Tuning a minibinder against a DUF2203 family protein

The starting design was a 73-residue minibinder that lay with its first two helices against a DUF2203 family protein from Chloroflexota. All structures and binding effects here were computed rather than measured, and may be mistaken.

Target, possibly one domain of the protein: MPPKLFTLTEALRLLPVVRQLLSEVQKAKDEVVDRSAHLEELLQRTGGNGHLAGQVEQARNDVQVAMAELQRMINELEEIGVELKGIDEGLVDFRSMRDGRIVYLCWRQGEETISFWHELDTGFGGRQPL

Starting binder: MDKRERRIAEVIRIFLILLLLVASEEESSSPLELLNKLRSYMYILYLFAPAFGDFPYFPFFLFDPFARRFRNQ

Here is the predicted structure of the unmutated complex.
Amino acid sequence: MPPKLFTLTEALRLLPVVRQLLSEVQKAKDEVVDRSAHLEELLQRTGGNGHLAGQVEQARNDVQVAMAELQRMINELEEIGVELKGIDEGLVDFRSMRDGRIVYLCWRQGEETISFWHELDTGFGGRQPL
Amino acid sequence: MDKRERRIAEVIRIFLILLLLVASEEESSSPLELLNKLRSYMYILYLFAPAFGDFPYFPFFLFDPFARRFRNQ
């Protein structure tokens, strides 16, 4: 299972799909956050037992469902071969070849195109213009 | 509370909730399935962390090579 290498042209062709899947990952993360907060509130009120046990069980199941959906969406995005580096920040890297070395083509959500690269070990903060 | 502190609090809250879910799992899951579920949760929570290295030394190397691929080198 060697990682896929993308040319800039290939990465640009996939960017619309990456944008859409990333948005879905972000929505799924928000759902996990919201359902977890709700479960925590219920547990604080009941101590985890008592007459609210049915609501606690439903809230627990809702977290599990939200978590499964988040896992599914992350898997779909990563099946393209890209590397998700931060959900909220919308950071996605495409492995590529540059001057005989493997680097990342770096894209951040909100950028119209892929305009930056960085070494495997420098991350977003070290990115350079193409 | 600033945005970074809010993100960290969010990650901690979700981590504790996920531990609770695993601890309350009925006997429908094998120990290996539960371990794999915990590994998946740790990877996902790493993606919740700020990309600026708020968890640069989280021990992902303890959770298998899959988790190591997303460590900021």
């Amino acid at each position: 299972m060697p990682p896929k290498l993308f040319t800039l042209t290939e990465a640009l062709r996939l960017l619309p799909v990456v944008r859409q899947l990333l948005s879905e990952v972000q929505k799924a993360k928000d759902e996990v956050v919201d359902r977890s907060a709700h479960l925590e509130e219920l547990l604080q009120r009941t101590g985890g037992n008592g007459h609210l046990a049915g609501q606690v069980e439903q809230a627990r199941n809702d977290v599990q469902v939200a978590m499964a959906e988040l896992q599914r969406m992350i898997n779909e995005l990563e099946e393209i071969g890209v590397e998700l580096k931060g959900i909220d920040e919308g950071l996605v890297d495409f492995r590529s070849m540059r001057d005989g070395r493997i680097v990342y083509l770096c894209w951040r959500q909100g950028e119209e195109t892929i305009s930056f690269w960085h070494e495997l070990d420098t991350g977003f903060g070290g990115r350079q213009p193409l | 509370m600033d945005k970074r502190e809010r993100r960290i609090a969010e990650v901690i809250r979700i981590f504790l909730i996920l531990l609770l879910l695993v601890a309350s799992e009925e006997e429908s899951s094998s120990p290996l399935e539960l371990l794999n579920k915990l590994r998946s949760y740790m990877y996902i929570l790493y993606l919740f962390a700020p990309a600026f290295g708020d968890f640069p030394y989280f021990p992902f190397f303890l959770f298998d090579p899959f988790a190591r691929r997303f460590r900021n080198q």

The binder's first helix ran across the target's Val33, Ser36, Val63 and Met67, with salt bridges from binder Arg7 to target Glu89 and binder Arg13 to target Glu40. Its second helix set Ile44, Leu47 and Phe48 against a largely hydrophobic surface that included the target's Leu70, Ile74 and Ile87. Each design below was compared with the reference, meaning the best design so far.

1. L47I was predicted to be severely damaging. Binder Leu47 had packed against target Ile74, Leu84, Lys85 and Ile87, and formed a backbone-to-backbone hydrogen bond with Ile87. The isoleucine version could not be placed reliably. Since the two residues are isomers, shape was the likely problem: isoleucine branches closer to the backbone.

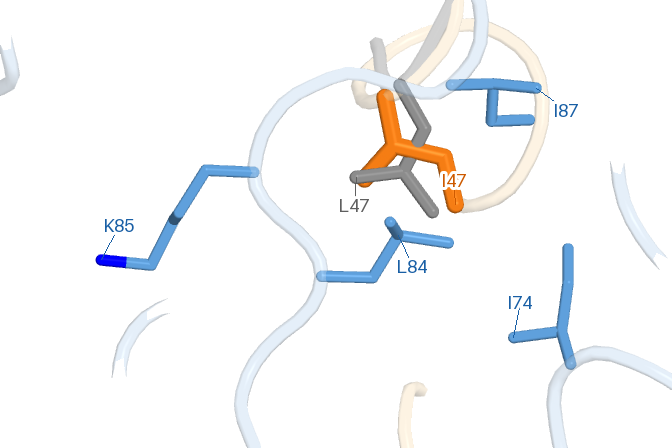
L47I beside target Ile74, Leu84, Lys85 and Ile87, with the old side chain gray, the new one orange and target residues blue. The close-ups each come from a single predicted structure, whose polar contacts are dashed; the text goes by what most predictions agree on, which may be fewer bonds.

2. I14A with Y43H was strongly disfavored by the calculation. Binder Ile14 had rested on target Val33, and binder Tyr43 had hydrogen-bonded to target Glu78. Both side chains became shorter, but no dependable binding mode emerged to show which mattered.

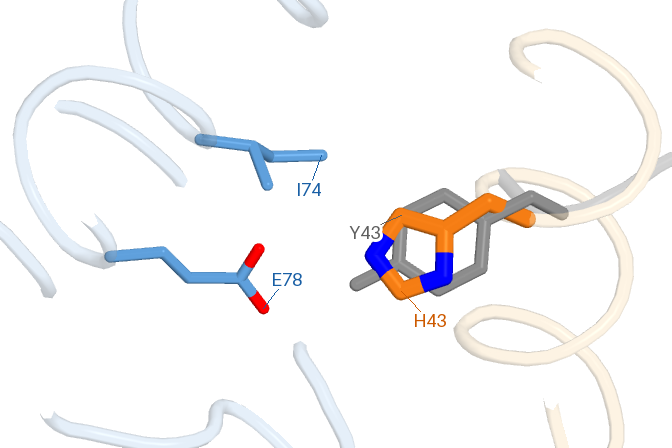
Y43H with target Ile74 and Glu78.

3. F66M and R69K together were predicted to be tolerated, leaving the reference unchanged. Both lay on the binder's fourth helix, at the rim of the interface. Methionine grazed target Glu78 as phenylalanine had, and lysine gave up only a faint contact with target Glu83.

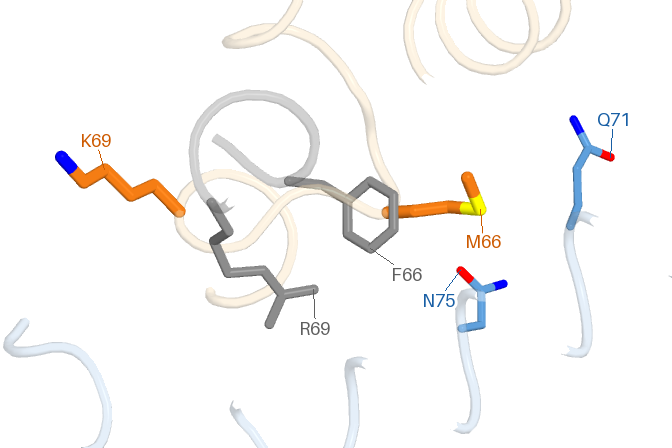
R69K and F66M near target Gln71 and Asn75, with the old binder laid onto the new pose.

4. The combination of F48Q, F70R and Q73R was expected to hurt badly. Binder Phe48 had packed against target Lys29, Leu70 and Ile87, while the other two residues only brushed the target. A polar amide in that greasy site was a plausible culprit, though the replacements were not separated and the model gave no trustworthy placement.

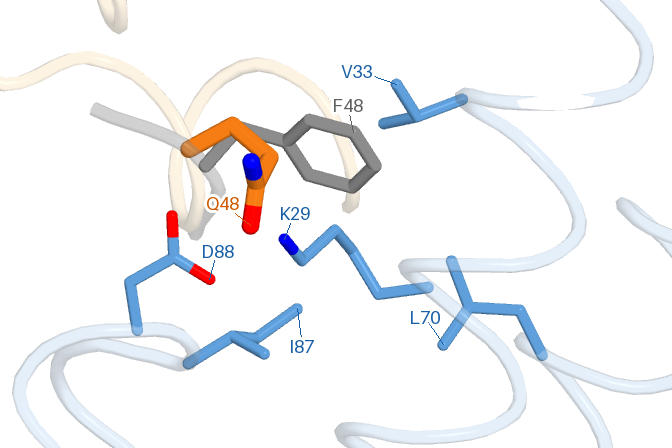
F48Q among target Lys29, Val33, Leu70, Ile87 and Asp88.

5. Y41A plus F48W was predicted to destabilize the complex greatly, and the binder's position became uncertain. Alanine removed the ring that had covered target Met67, while tryptophan added bulk beside target Leu70 and Ile87. Either lost packing or crowding could have been responsible.

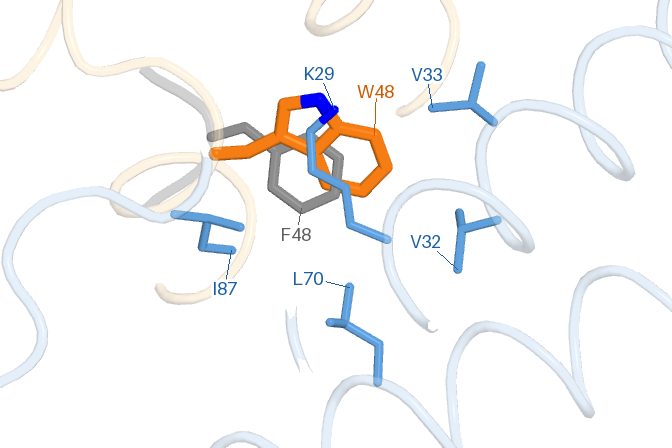
F48W among target Lys29, Val32, Val33, Leu70 and Ile87.

6. Y43F was computed to be about neutral and was not kept. Without the hydroxyl, the hydrogen bond to target Glu78 disappeared, the ring only skimmed target Ile74 and Glu78, and the binder shifted. That bond was apparently dispensable.

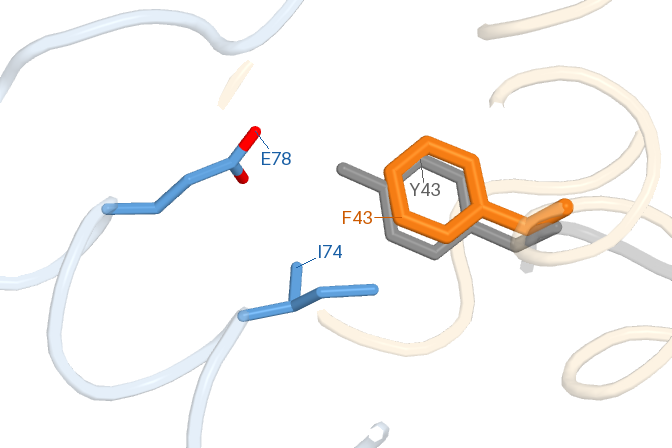
Y43F beside target Ile74 and Glu78.

7. I14V was favored by the calculation and became the reference. Valine still packed on target Val33, and binder Ile17 gained contact with target Val63. Removing one carbon may have let the helix settle more snugly while preserving a hydrophobic contact.

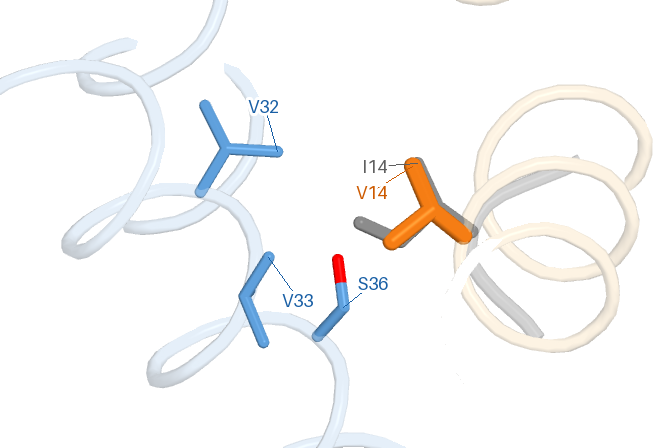
I14V against target Val32, Val33 and Ser36.

8. V14I with R69K was computed to be unfavorable. The restored isoleucine only grazed target Val32, Val33 and Ser36, and binder Ile17 lost target Val63, consistent with design 7. However, binder Arg69 had by now formed a salt bridge with target Glu78, which lysine did not maintain, so both replacements may have contributed. The bridge from binder Arg7 to target Asp88 also went.

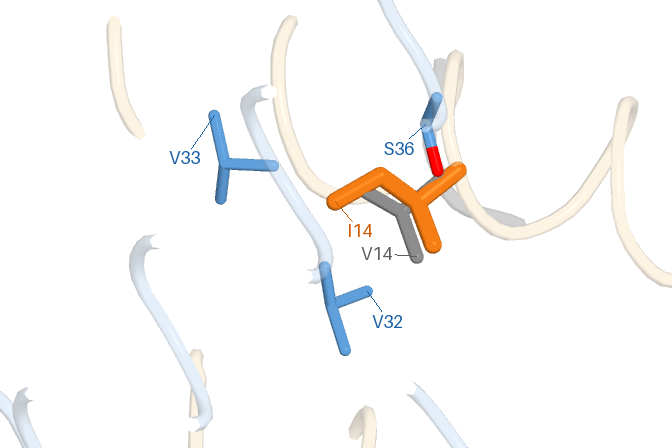
V14I against target Val32, Val33 and Ser36.

9. The calculation disfavored R13V, E25N and R69H as a set. Valine at binder position 13 touched target Ser36 and Glu40 but could not replace arginine's salt bridge to Glu40. Asn25 and His69 made no lasting contacts, although binder Arg68 took over the bridge to target Glu78. Binder Glu10 also lost its bridge to target Lys29, so weaker charge pairing was a reasonable explanation.

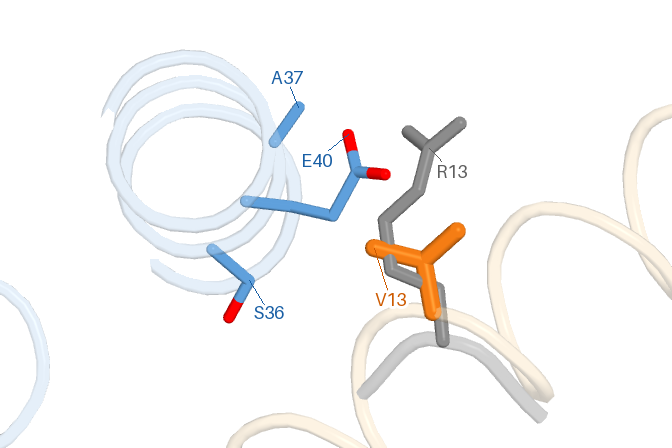
R13V near target Ser36, Ala37 and Glu40.

10. L18Q was expected to hurt. Glutamine still lay against target Met67, and binder Arg13 even gained contact with target Ser36, so lost contacts did not explain the result. Partly burying a polar amide against methionine probably cost more than burying leucine.

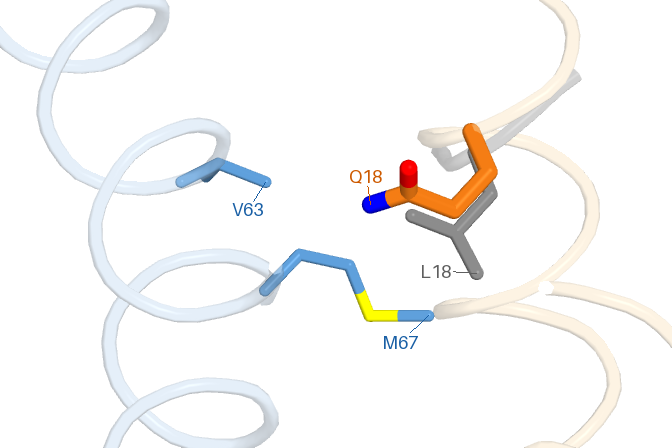
L18Q beside target Val63 and Met67.

11. Combining L47F, F48Y and F66M was predicted to be highly damaging, with no credible docked arrangement. Binder Phe66 had no stable target contact, which pointed suspicion at the other two positions. Larger side chains may have fitted poorly around target Ile87, echoing the shape sensitivity of position 47 in design 1.

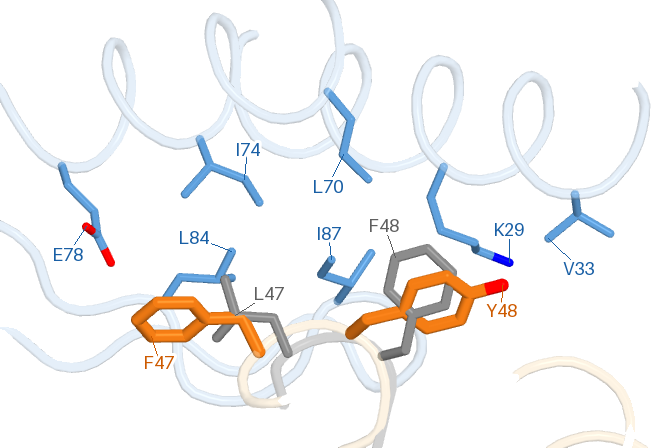
L47F and F48Y with target Lys29, Val33, Leu70, Ile74, Glu78, Leu84 and Ile87.

12. S40L was predicted to be tolerated, without displacing the reference. Binder position 40 traded a hydrogen bond to target Gln71 for packing against it. Binder Pro50 gained contact with target Gly86 while binder Tyr43 lost packing on target Glu78, and these changes seemed to cancel.

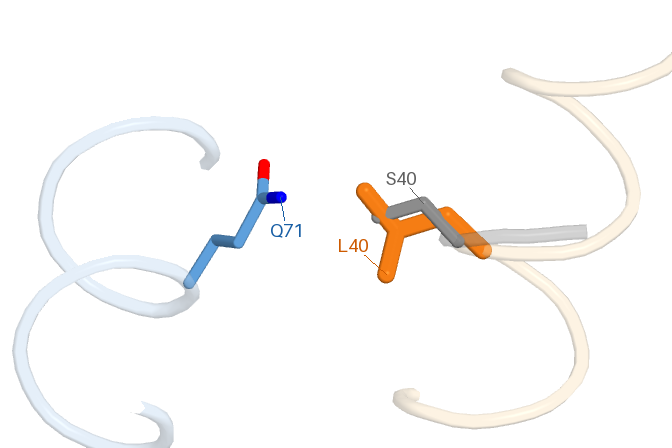
S40L beside target Gln71.

13. L18H with F66L was computed to be very unfavorable and yielded no reliable complex. Binder Phe66 had been off the interface, whereas Leu18 had covered target Met67. A polar ring there was the likelier cause, in line with design 10, though an effect of F66L on the binder's fold could not be excluded.

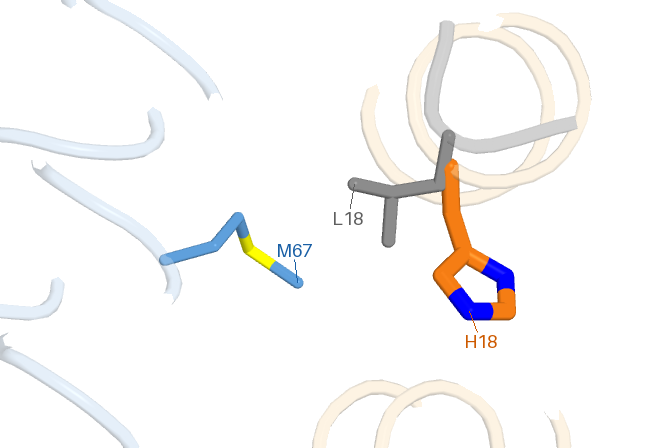
L18H beside target Met67.

14. L18D, L47R and R69H were together predicted to destabilize the complex severely. They put charges where binder leucines had met target Met67 and the Ile74, Leu84 and Ile87 patch, and removed an arginine paired with target Glu78. Burying charge is costly, but the binding mode was too uncertain to apportion blame.

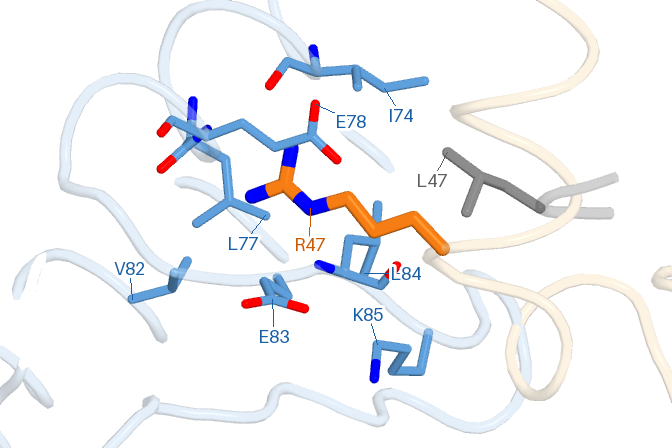
L47R laid onto the earlier design's pose, with target Ile74, Leu77, Glu78, Val82, Glu83, Leu84 and Lys85.

15. E10L with A51G made no clear difference in the calculation and was dropped. Leucine kept the packing on target Val33 and removed a negative charge near target Asp88, but forfeited the salt bridge to target Lys29, perhaps an even trade. Gly51, like alanine, made no steady contact. Elsewhere in the binder, Pro50 gained contacts while Arg7 and Arg13 lost some.

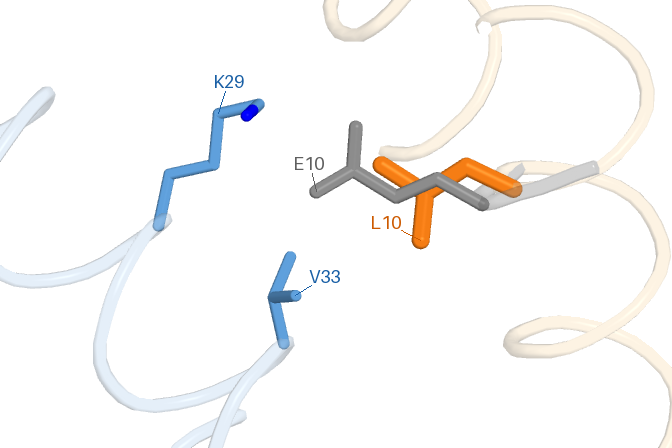
E10L near target Lys29 and Val33.

16. L16R with L20Y was predicted to be advantageous, giving a new reference. Binder Leu16 had made no steady contact, and Leu20 had scarcely reached target Leu43. Arginine now formed a salt bridge with target Glu40, and tyrosine spread over target Leu39, Leu43 and Arg60. Binder Leu21 also picked up target Gln64. Both replacements extended the interface, so neither could take sole credit.

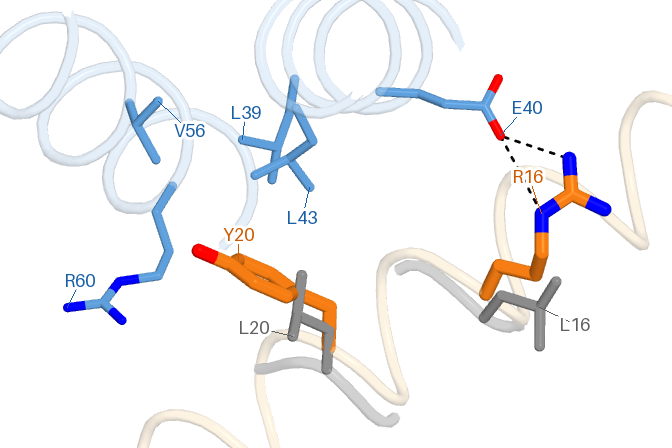
L20Y and L16R with target Leu39, Glu40, Leu43, Val56 and Arg60.

17. S40R was expected neither to help nor to hurt, and the reference stood. Serine's hydrogen bond to target Gln71 gave way to a glancing contact. As in design 12, that bond seemed to matter little.

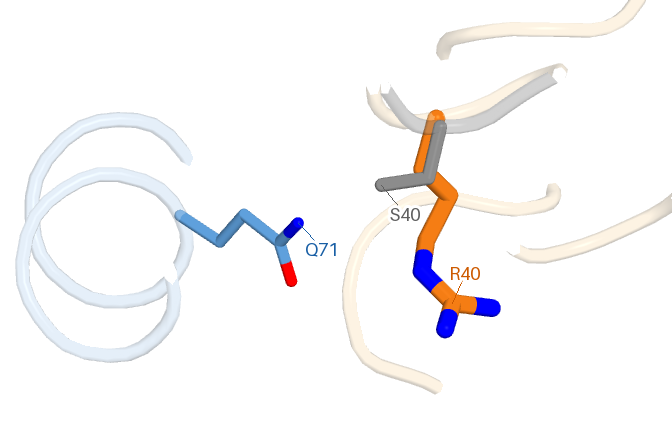
S40R beside target Gln71.

18. F48M was predicted to stabilize the complex and was carried forward. Methionine kept contact with target Lys29 but no longer packed on target Leu70 or Ile87, and binder Leu21 lost target Gln64. The contacts therefore did not explain the gain. A flexible hydrophobic chain may simply have fitted with less strain than a rigid ring.

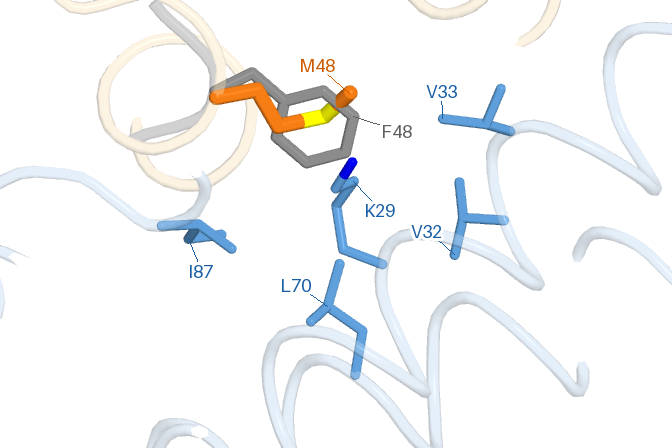
F48M among target Lys29, Val32, Val33, Leu70 and Ile87.

19. E10D, S24T and S40R were jointly computed to be favorable and became the reference. The shorter Asp10 still touched target Val33 without the close repulsion from target Asp88. Thr24 kept serine's hydrogen bond to target Arg60 and added one through its backbone, as did binder Leu21, although binder Tyr20 lost packing there. Arg40 both packed on and hydrogen-bonded to target Gln71. S40R alone had been neutral, so the gain may have come from its partners or from the combination.

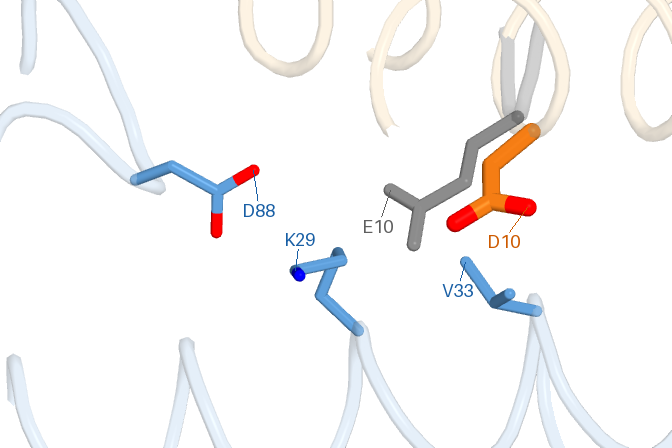
E10D near target Lys29, Val33 and Asp88.

Design 19 was the best overall, carrying E10D, I14V, L16R, L20Y, S24T, S40R and F48M. The calculation favored it strongly over the start and modelled its interface with confidence.

Final binder: MDKRERRIADVIRVFRILLYLVATEEESSSPLELLNKLRRYMYILYLMAPAFGDFPYFPFFLFDPFARRFRNQ

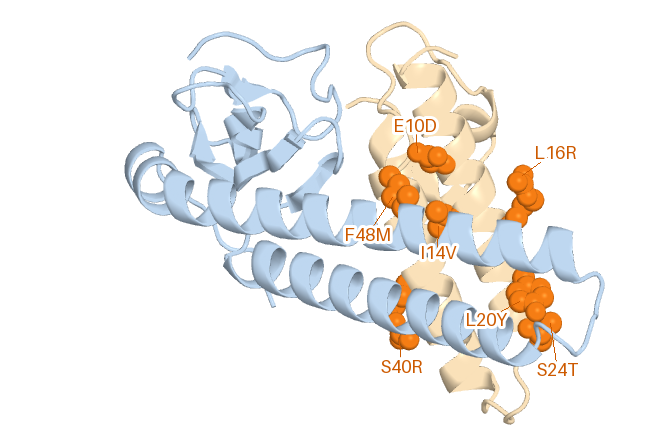
The whole final complex, with the target pale blue, the binder pale orange and side chains that differ from the start as orange spheres.

For this target, the predictions favored a hydrophobic center with carefully matched shapes: binder Leu47 beside target Ile74, Leu84 and Ile87, Leu18 on target Met67, a compact Val14 on target Val33, and a flexible Met48 by target Lys29. Binder Ile17, Leu21 and Ile44 also supplied packing, but were never varied. Around that center, the favored designs paired binder Arg13 and Arg16 with target Glu40, and Arg7 with target Asp88 and Glu89. They also laid Tyr20 over target Leu39 and Leu43 and offered hydrogen bonds to target Arg60. Binder position 40 and the Tyr43 hydroxyl were forgiving. The calculations argued against polar residues at binder position 18 and against replacing Leu47, even with isoleucine. More tentatively, since these changes came only in combinations, they discouraged removing Arg13 or putting a polar or larger side chain at position 48.